Tuning a minibinder against a ribonuclease H-like protein

The target is a ribonuclease H-like protein from Pristiophorus japonicus, or possibly one domain of it: MGDPHECHAQEWEDSPGNISEIPLEDPDLTLYVDGSRKYIQGTPPTGWAAVDGARNTVLSGGLDGGLSAQVAKLIALIEALQLAEGKWANIYTDSRYAFGVVHGYMTTWERWGFVTAGGEAIKHEGWIRLLLDAASKPAEAAVIKVKAYQKVVDDIQRGDEAADKAAQEVAQEAAVSSEVREESNNSTRPSAVFKLL

The starting minibinder, our first baseline, is: SEELEELEKRFLKLAERFDRLEKAGRPEDEKEMKEILRQILKIAKSEEEIKYYYELAKERGLPHVEDFLKVMINLAELQREFDADQ

Structure prediction before any mutation:
């Protein structure tokens, strides 16, 4: 017999109820999310985007203050999960961090709370709490990891590339608008993420 | 050393208690189980210490603490990659 915790009943009883690694068969919503950072001297702006199966941008935003592309990818996933509230959604990300937290840590966090004394191994608690909250919003969701930088051969890869391109365009527009907005005071769009920023 | 042996003894006592409570599966034990994990992470603070006690739990057949520490190792690896600007 193998590992004692591999008995057939125990491995599957406490799976996250509404989140899967495997795409849902008949989703209400399919999204591809990504984030990009346009490096320009100084504090480079970042952008994030979510695109649908027809490659239309559904959500996007610029991030001031030089947040990394990795944070932007996390924000994109958070926003996509929030958009999927009450729905059945397939959400594709190329972020290993977001994927790993959702599938490898989120169940432990939900059950035990944040049990560390605040040591160095538990950075980014604020982002993790936002991700946990967002993950509770869909009725059912799959968060699916895609490989970056592959040849485009199917719809998943085309969606992932479209999300990357949309995020890059938002980052570039934020860089230009940042220079102009200091003079014009253009409006910014609020989101749930701004509660922590 | 004597200090390491004392910490290992305390860890094993905590881990054995945790495994017993987890096996029982009673909702009223969840608060005690959370406190046990907090005490374990006071013993195993760094990634290197977490890996050490992970292997110890594995050697001693303590699967629930072993699984928890594996999750903490994986999270530490992800956080290092996340913090890398490359």
């Amino acid at each position: 017999m193998g590992d004692p915790h591999e008995c057939h009943a125990q491995e599957w009883e406490d799976s996250p109820g509404n989140i899967s690694e495997i795409p849902l068969e008949d989703p209400d919503l399919t999204l591809y999310v990504d984030g990009s950072r346009k490096y320009i001297q100084g504090t480079p702006p970042t952008g994030w985007a979510a695109v649908d199966g027809a490659r239309n941008t559904v959500l996007s935003g610029g991030l001031d203050g030089g947040l990394s592309a990795q944070v932007a990818k996390l924000i994109a996933l958070i926003e996509a999960l929030q958009l999927a509230e009450g729905k059945w959604a397939n959400i594709y990300t190329d972020s290993r961090y977001a994927f790993g937290v959702v599938h490898g840590y989120m169940t432990t966090w939900e059950r035990w709370g944040f049990v560390t004394a605040g040591g160095e191994a538990i950075k980014h608690e604020g982002w993790i709490r936002l991700l946990l909250d967002a993950a509770s919003k869909p009725a059912e969701a799959a968060v699916i990891k895609v490989k970056a930088y592959q040849k485009v051969v199917d719809d998943i890869q085309r969606g992932d590339e479209a999300a990357d391109k949309a995020a890059q365009e938002v980052a570039q527009e934020a860089a230009v608008s940042s220079e102009v907005r200091e003079e014009s005071n253009n409006s910014t769009r609020p989101s749930a993420v701004f509660k922590l920023l | 050393s004597e200090e390491l042996e004392e910490l290992e003894k305390r860890f094993l006592k905590l881990a054995e208690r945790f495994d017993r409570l987890e096996k029982a599966g009673r909702p009223e034990d969840e608060k005690e189980m959370k406190e046990i994990l907090r005490q374990i992470l006071k013993i195993a603070k760094s990634e290197e210490e977490i890996k050490y006690y992970y292997e110890l739990a594995k050697e001693r057949g303590l699967p629930h603490v072993e699984d928890f520490l594996k999750v903490m190792i994986n999270l530490a690896e992800l956080q290092r990659e996340f913090d890398a600007d490359q």

Every structure and binding outcome here is a computed prediction, with no measurement behind it.

True or false: Leu75→Asp with Glu81→Trp would boost the binder's affinity for the target? False; predicted affinity drops sharply. In the baseline, the binder's Leu75 rests against target Tyr105, and its Glu81 forms a salt bridge with target Arg96. The variant has no reliable bound structure. A charge in a hydrophobic contact and a broken ion pair could each be responsible.

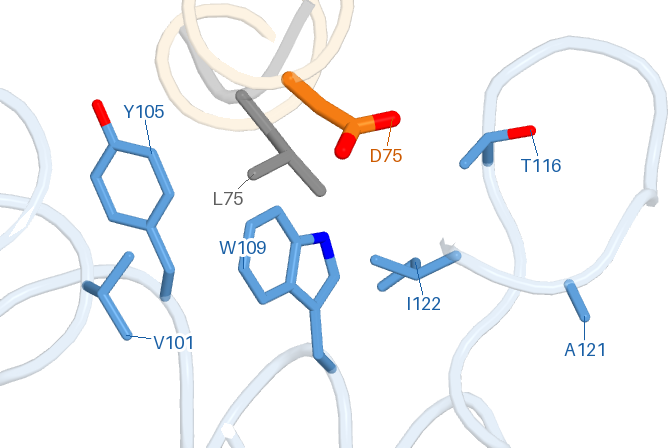
Binder Leu75→Asp is shown near target Val101, Tyr105 and Ile122, with the old side chain gray, the new one orange and target residues blue. Dashes in these pictures mark polar contacts in a single prediction; only those that persist from model to model count as bonds in the text.

True or false: Leu37→Phe with Glu81→Met would cost the binder some of its binding? True, much of the predicted binding is lost. Leu37, on the binder's second helix, normally meets target Trp112 and Val115, but this variant cannot be placed with confidence. Phenylalanine may be too bulky there, and methionine cannot replace the salt bridge to target Arg96.

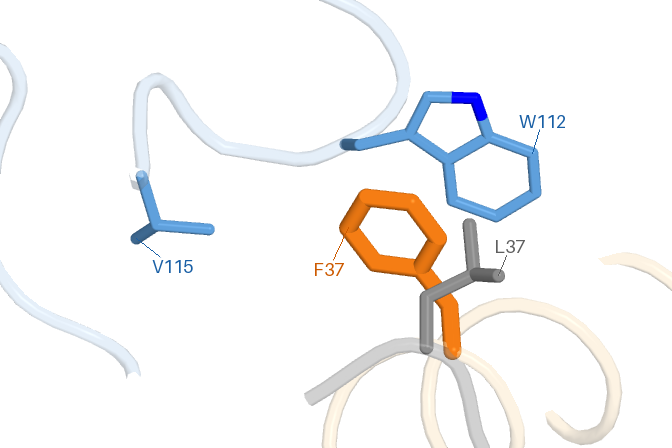
Binder Leu37→Phe is shown beside target Trp112 and Val115.

What is your call on Leu37→Glu alone: keep, cut, or indifferent? Cut; modelled binding worsens greatly. Leucine's packing against target Trp112 and Val115 gives way to no dependable arrangement. Because the change stands alone, it suggests that this nonpolar patch cannot repay the cost of stripping water from a carboxylate.

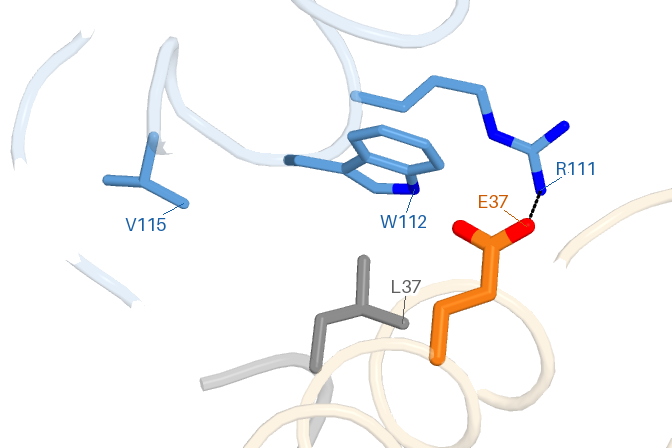
Binder Leu37→Glu is shown with target Arg111, Trp112 and Val115.

How would you characterise the impact of Glu30→Ala with Leu37→Glu on the bound state? It is predicted to be strongly destabilised, and no clear binding position emerges. Alanine gives up binder Glu30's salt bridge to target Arg111 and its contact with target Trp112. The pair preserves the binder's net charge, so the trouble with glutamate at 37 is probably local.

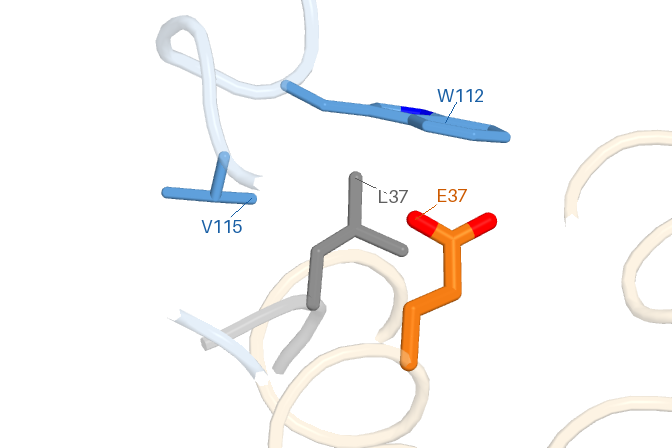
Binder Leu37→Glu is shown next to target Trp112 and Val115.

Is the interaction likely to be reinforced by Val71→Tyr with Leu78→Gln? No, it is predicted to be badly undermined. On the binder's fourth helix, Val71 touches target Tyr105 and Thr108, while Leu78 lies over target Arg96, Tyr97 and Gly100. The variant's placement is uncertain. Tyrosine may crowd the first site, or glutamine may be too polar for the second.

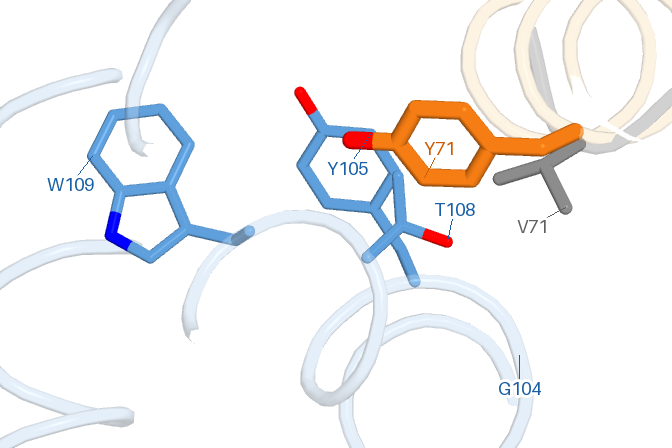
Binder Val71→Tyr is laid onto the baseline pose near target Tyr105, Thr108 and Trp109.

True or false: Leu78→Phe with Phe82→Ser would raise affinity? False; computed affinity goes down. The new ring at 78 keeps target Tyr97 and Gly100 and trades Arg96 for Val101 and Tyr105. Binder Phe82 reaches target Gln70, Val71, Tyr97 and His124, whereas serine reaches only Tyr97. The binder shifts, losing hydrogen bonds from its Gln79 to the target's Lys123 backbone and from its Asp83 to target His124. The ring at 82 may be an anchor, though either change could cause the shift.

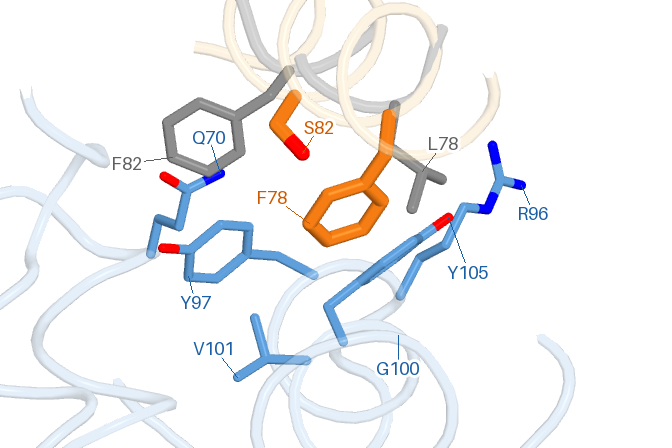
Binder Leu78→Phe and Phe82→Ser are shown near target Gln70, Tyr97 and Tyr105, with the baseline laid onto the variant's pose.

True or false: Val71→Pro with Asp85→Glu would cost the binder some binding? False; it gains predicted binding, and this variant becomes the baseline. Proline keeps the contact with target Tyr105 but lets go of Thr108. Binder Asp85 has no steady partner, while the longer glutamate touches and hydrogen-bonds to target Gln70. Binder Phe82 also picks up target Leu74, although binder Asp83 loses its salt bridge to target Lys123. The extra reach at 85 is a plausible benefit, but neither change is tested alone.

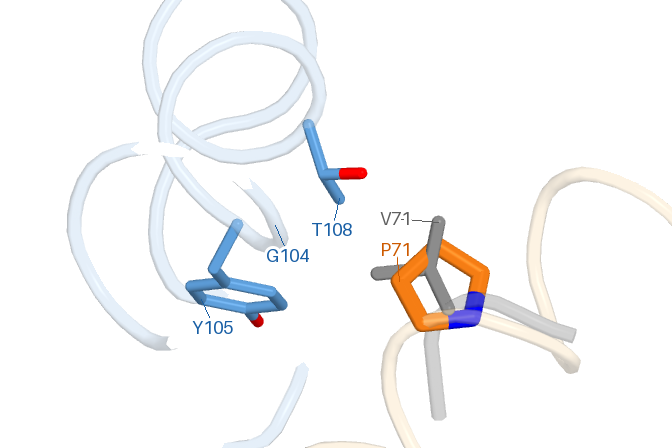
Binder Val71→Pro is shown with target Gly104, Tyr105 and Thr108.

Would you keep Phe82→His, cut it, or be indifferent? Cut; predicted binding is far worse. Histidine retains target Gln70 and Tyr97 but loses target Val71, Leu74 and His124. The binder moves, and its Gln79 gives up target Ile122 and hydrogen bonds to the backbone of target Ala121 and Lys123. Gains elsewhere, including the restored salt bridge from binder Asp83, do not compensate. As with serine, a smaller, more polar side chain seems unable to fill this site.

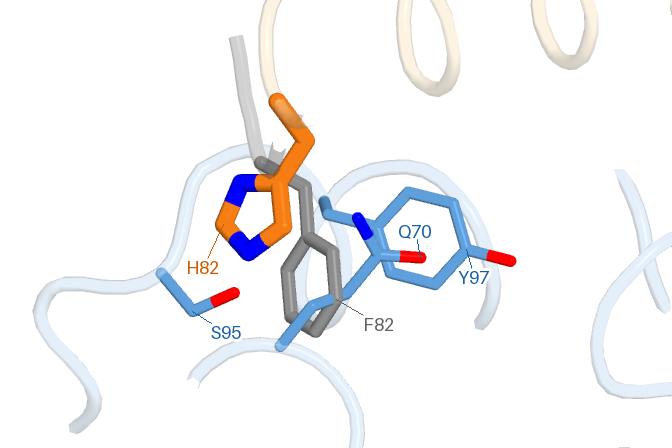
Binder Phe82→His is shown near target Gln70, Ser95 and Tyr97, with the baseline laid onto the variant's pose.

What does Leu37→Phe on its own do to the bound state? The modelled complex is greatly destabilised. Phenylalanine touches target Trp112 and Val115, where this baseline's leucine touches only Trp112. However, binder Phe68 loses both of those residues, and binder Gln79 loses target Ile122. The larger ring appears to win its contact at a neighbour's expense.

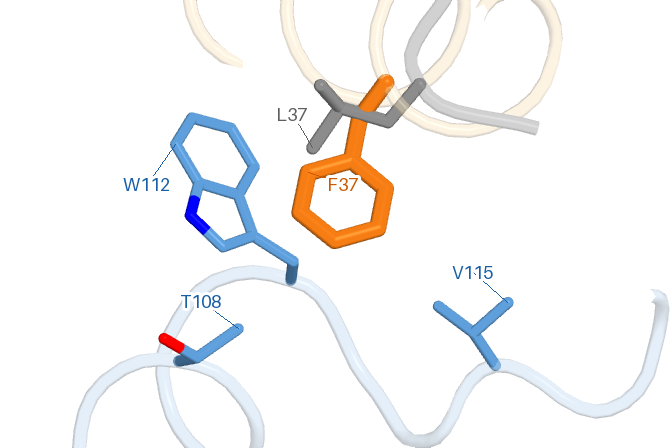
Binder Leu37→Phe is shown with target Thr108, Trp112 and Val115.

Are Leu78→Phe and Glu85→Arg likely to reinforce the interaction? No, they are expected to undermine it severely, and no trustworthy complex results. A rigid ring may fit less well than leucine over target Tyr97 and Gly100. Arginine reverses the charge at 85 and may not reproduce glutamate's hydrogen bond to target Gln70.

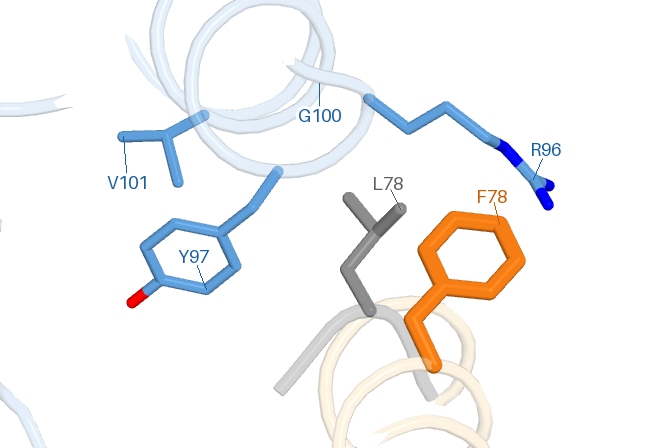
Binder Leu78→Phe is laid onto the baseline pose beside target Arg96, Tyr97 and Gly100.

True or false: Met33→Phe with Asp83→Glu would boost affinity? False; predicted affinity falls steeply. Binder Met33 leans on target Trp112, while phenylalanine finds no lasting contact. Glutamate at 83 keeps the hydrogen bond to target His124 and adds packing against it. Elsewhere, binder Lys34 loses target Trp112 and binder Gln79 loses target Ile122. Poorer coverage of the tryptophan may explain the fall, but the two changes cannot be separated.

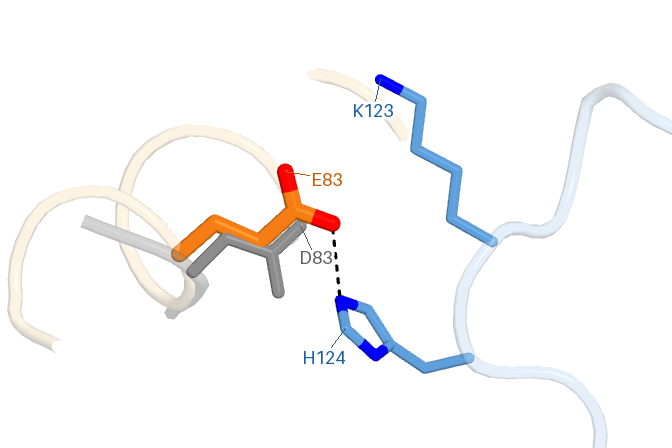
Binder Asp83→Glu is shown beside target Lys123 and His124.

True or false: Leu75→Asn with Leu78→Phe would cost some binding? True, the predicted loss is large. In this baseline, binder Leu75 sits among target Tyr97, Tyr105 and Ile122, and binder Leu78 covers target Arg96, Tyr97 and Gly100. The variant settles into no convincing position. Asparagine, like aspartate earlier, may be too polar for 75, though phenylalanine at 78 is also suspect.

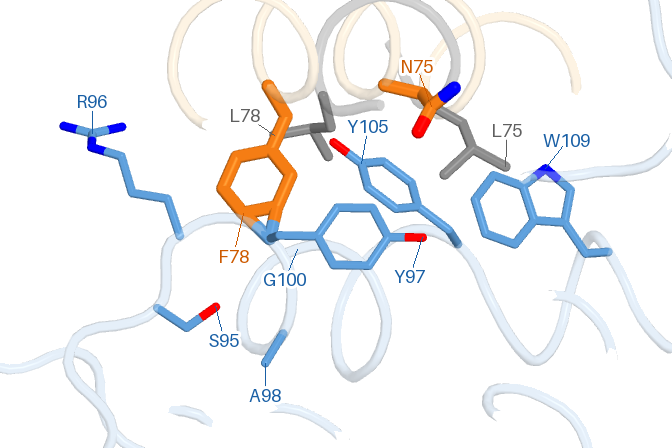
Binder Leu75→Asn and Leu78→Phe are shown with target Arg96, Tyr97, Gly100 and Tyr105.

What is your call on Leu37→Tyr with Phe82→Gln: keep, cut, or indifferent? Cut; computed binding is much worse, with no reliable structure to inspect. Tyrosine brings a bulky ring to the position facing target Trp112, while glutamine removes the ring that meets target Val71, Leu74 and Tyr97. Both echo earlier single changes, so both may contribute.

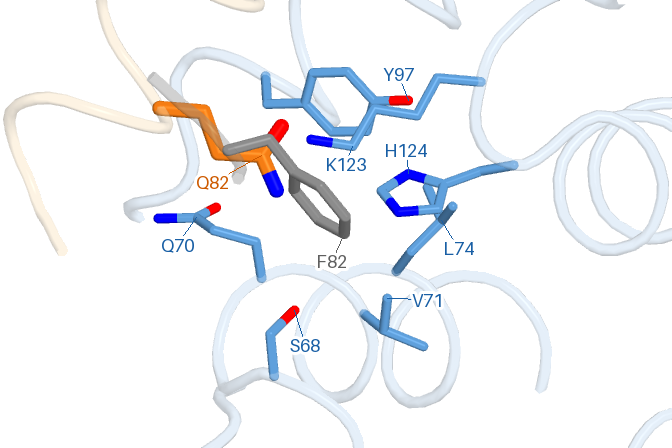
Binder Phe82→Gln is shown among target Gln70, Val71, Leu74, Tyr97 and His124.

How would you characterise the impact of Ile50→Leu on the bound state? It is predicted to be stabilised, and the change joins the baseline. Isoleucine on the binder's third helix only grazes target Ala121, whereas leucine settles against it. Binder Leu37, Lys45 and Met72 also gain contacts with target Val115, Glu120 and Tyr105, respectively. Moving the side chain's branch point outward probably improves the fit without adding bulk.

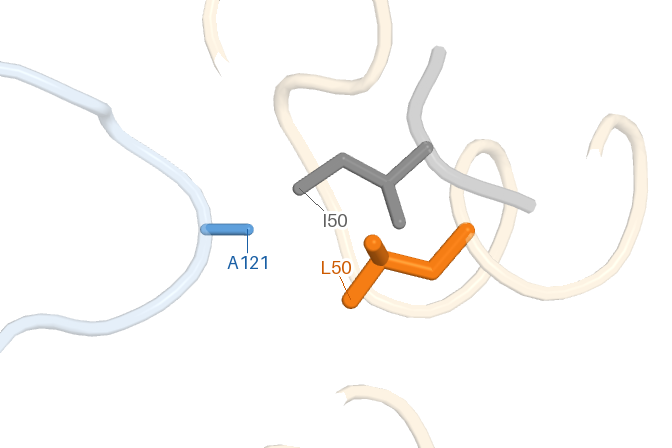
Binder Ile50→Leu is shown beside target Ala121.

Is the interaction likely to be reinforced by Lys34→Arg with Met72→Val? Yes, the modelled interaction is reinforced, and both changes are kept. Arginine preserves lysine's contacts with target Trp112 and Val115, and its flat, charged tip may suit the aromatic ring. Valine exchanges methionine's contact with target Tyr105 for Thr116 and Ile122 in a target loop. Either change, or both, could supply the gain.

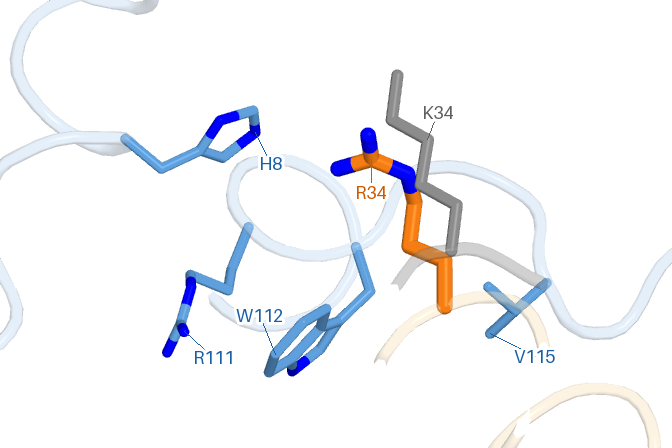
Binder Lys34→Arg is shown with target Arg111, Trp112 and Val115.

The best design carries Lys34→Arg, Ile50→Leu, Val71→Pro, Met72→Val and Asp85→Glu. Its interface is modelled with confidence, and it is predicted to bind far better than the start: SEELEELEKRFLKLAERFDRLEKAGRPEDEKEMREILRQILKIAKSEEELKYYYELAKERGLPHVEDFLKPVINLAELQREFDAEQ

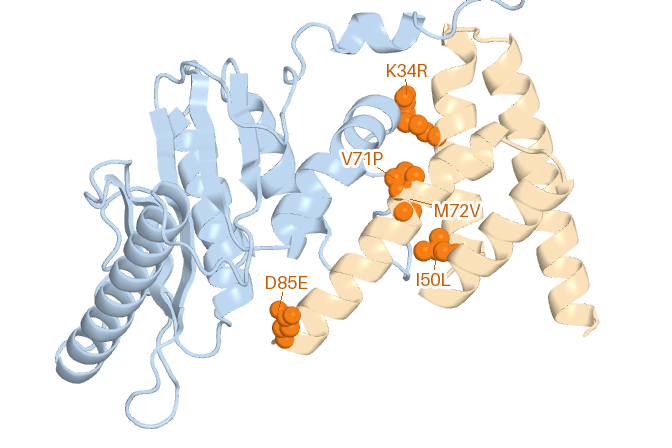
The whole final complex is shown with the target pale blue, the binder pale orange and side chains that differ from the start as orange spheres.

The predictions favor a snug, largely nonpolar cradle around target Trp112 and Val115, built from binder Phe18, Met33, Arg34, Leu37, Leu41 and Phe68. Along the fourth helix, they favor leucines at 75 and 78 against target Tyr105 and Tyr97, and phenylalanine at 82 among target Gln70, Val71, Tyr97 and His124. Binder Leu50 and Val72 add aliphatic packing against target Ala121 and Ile122.

Around this core, the favored design pairs its Glu22 and Glu30 with target Arg111 and its Glu81 with target Arg96. Its Gln79, Asp83 and Glu85 hydrogen-bond to the target's loop backbone, His124 and Gln70, respectively. The predictions argue most directly against glutamate or phenylalanine at binder position 37 and histidine at 82. On the weaker evidence of paired changes, they also discourage polar residues at 75, rings at 33 or 78, and giving up the acid at 81.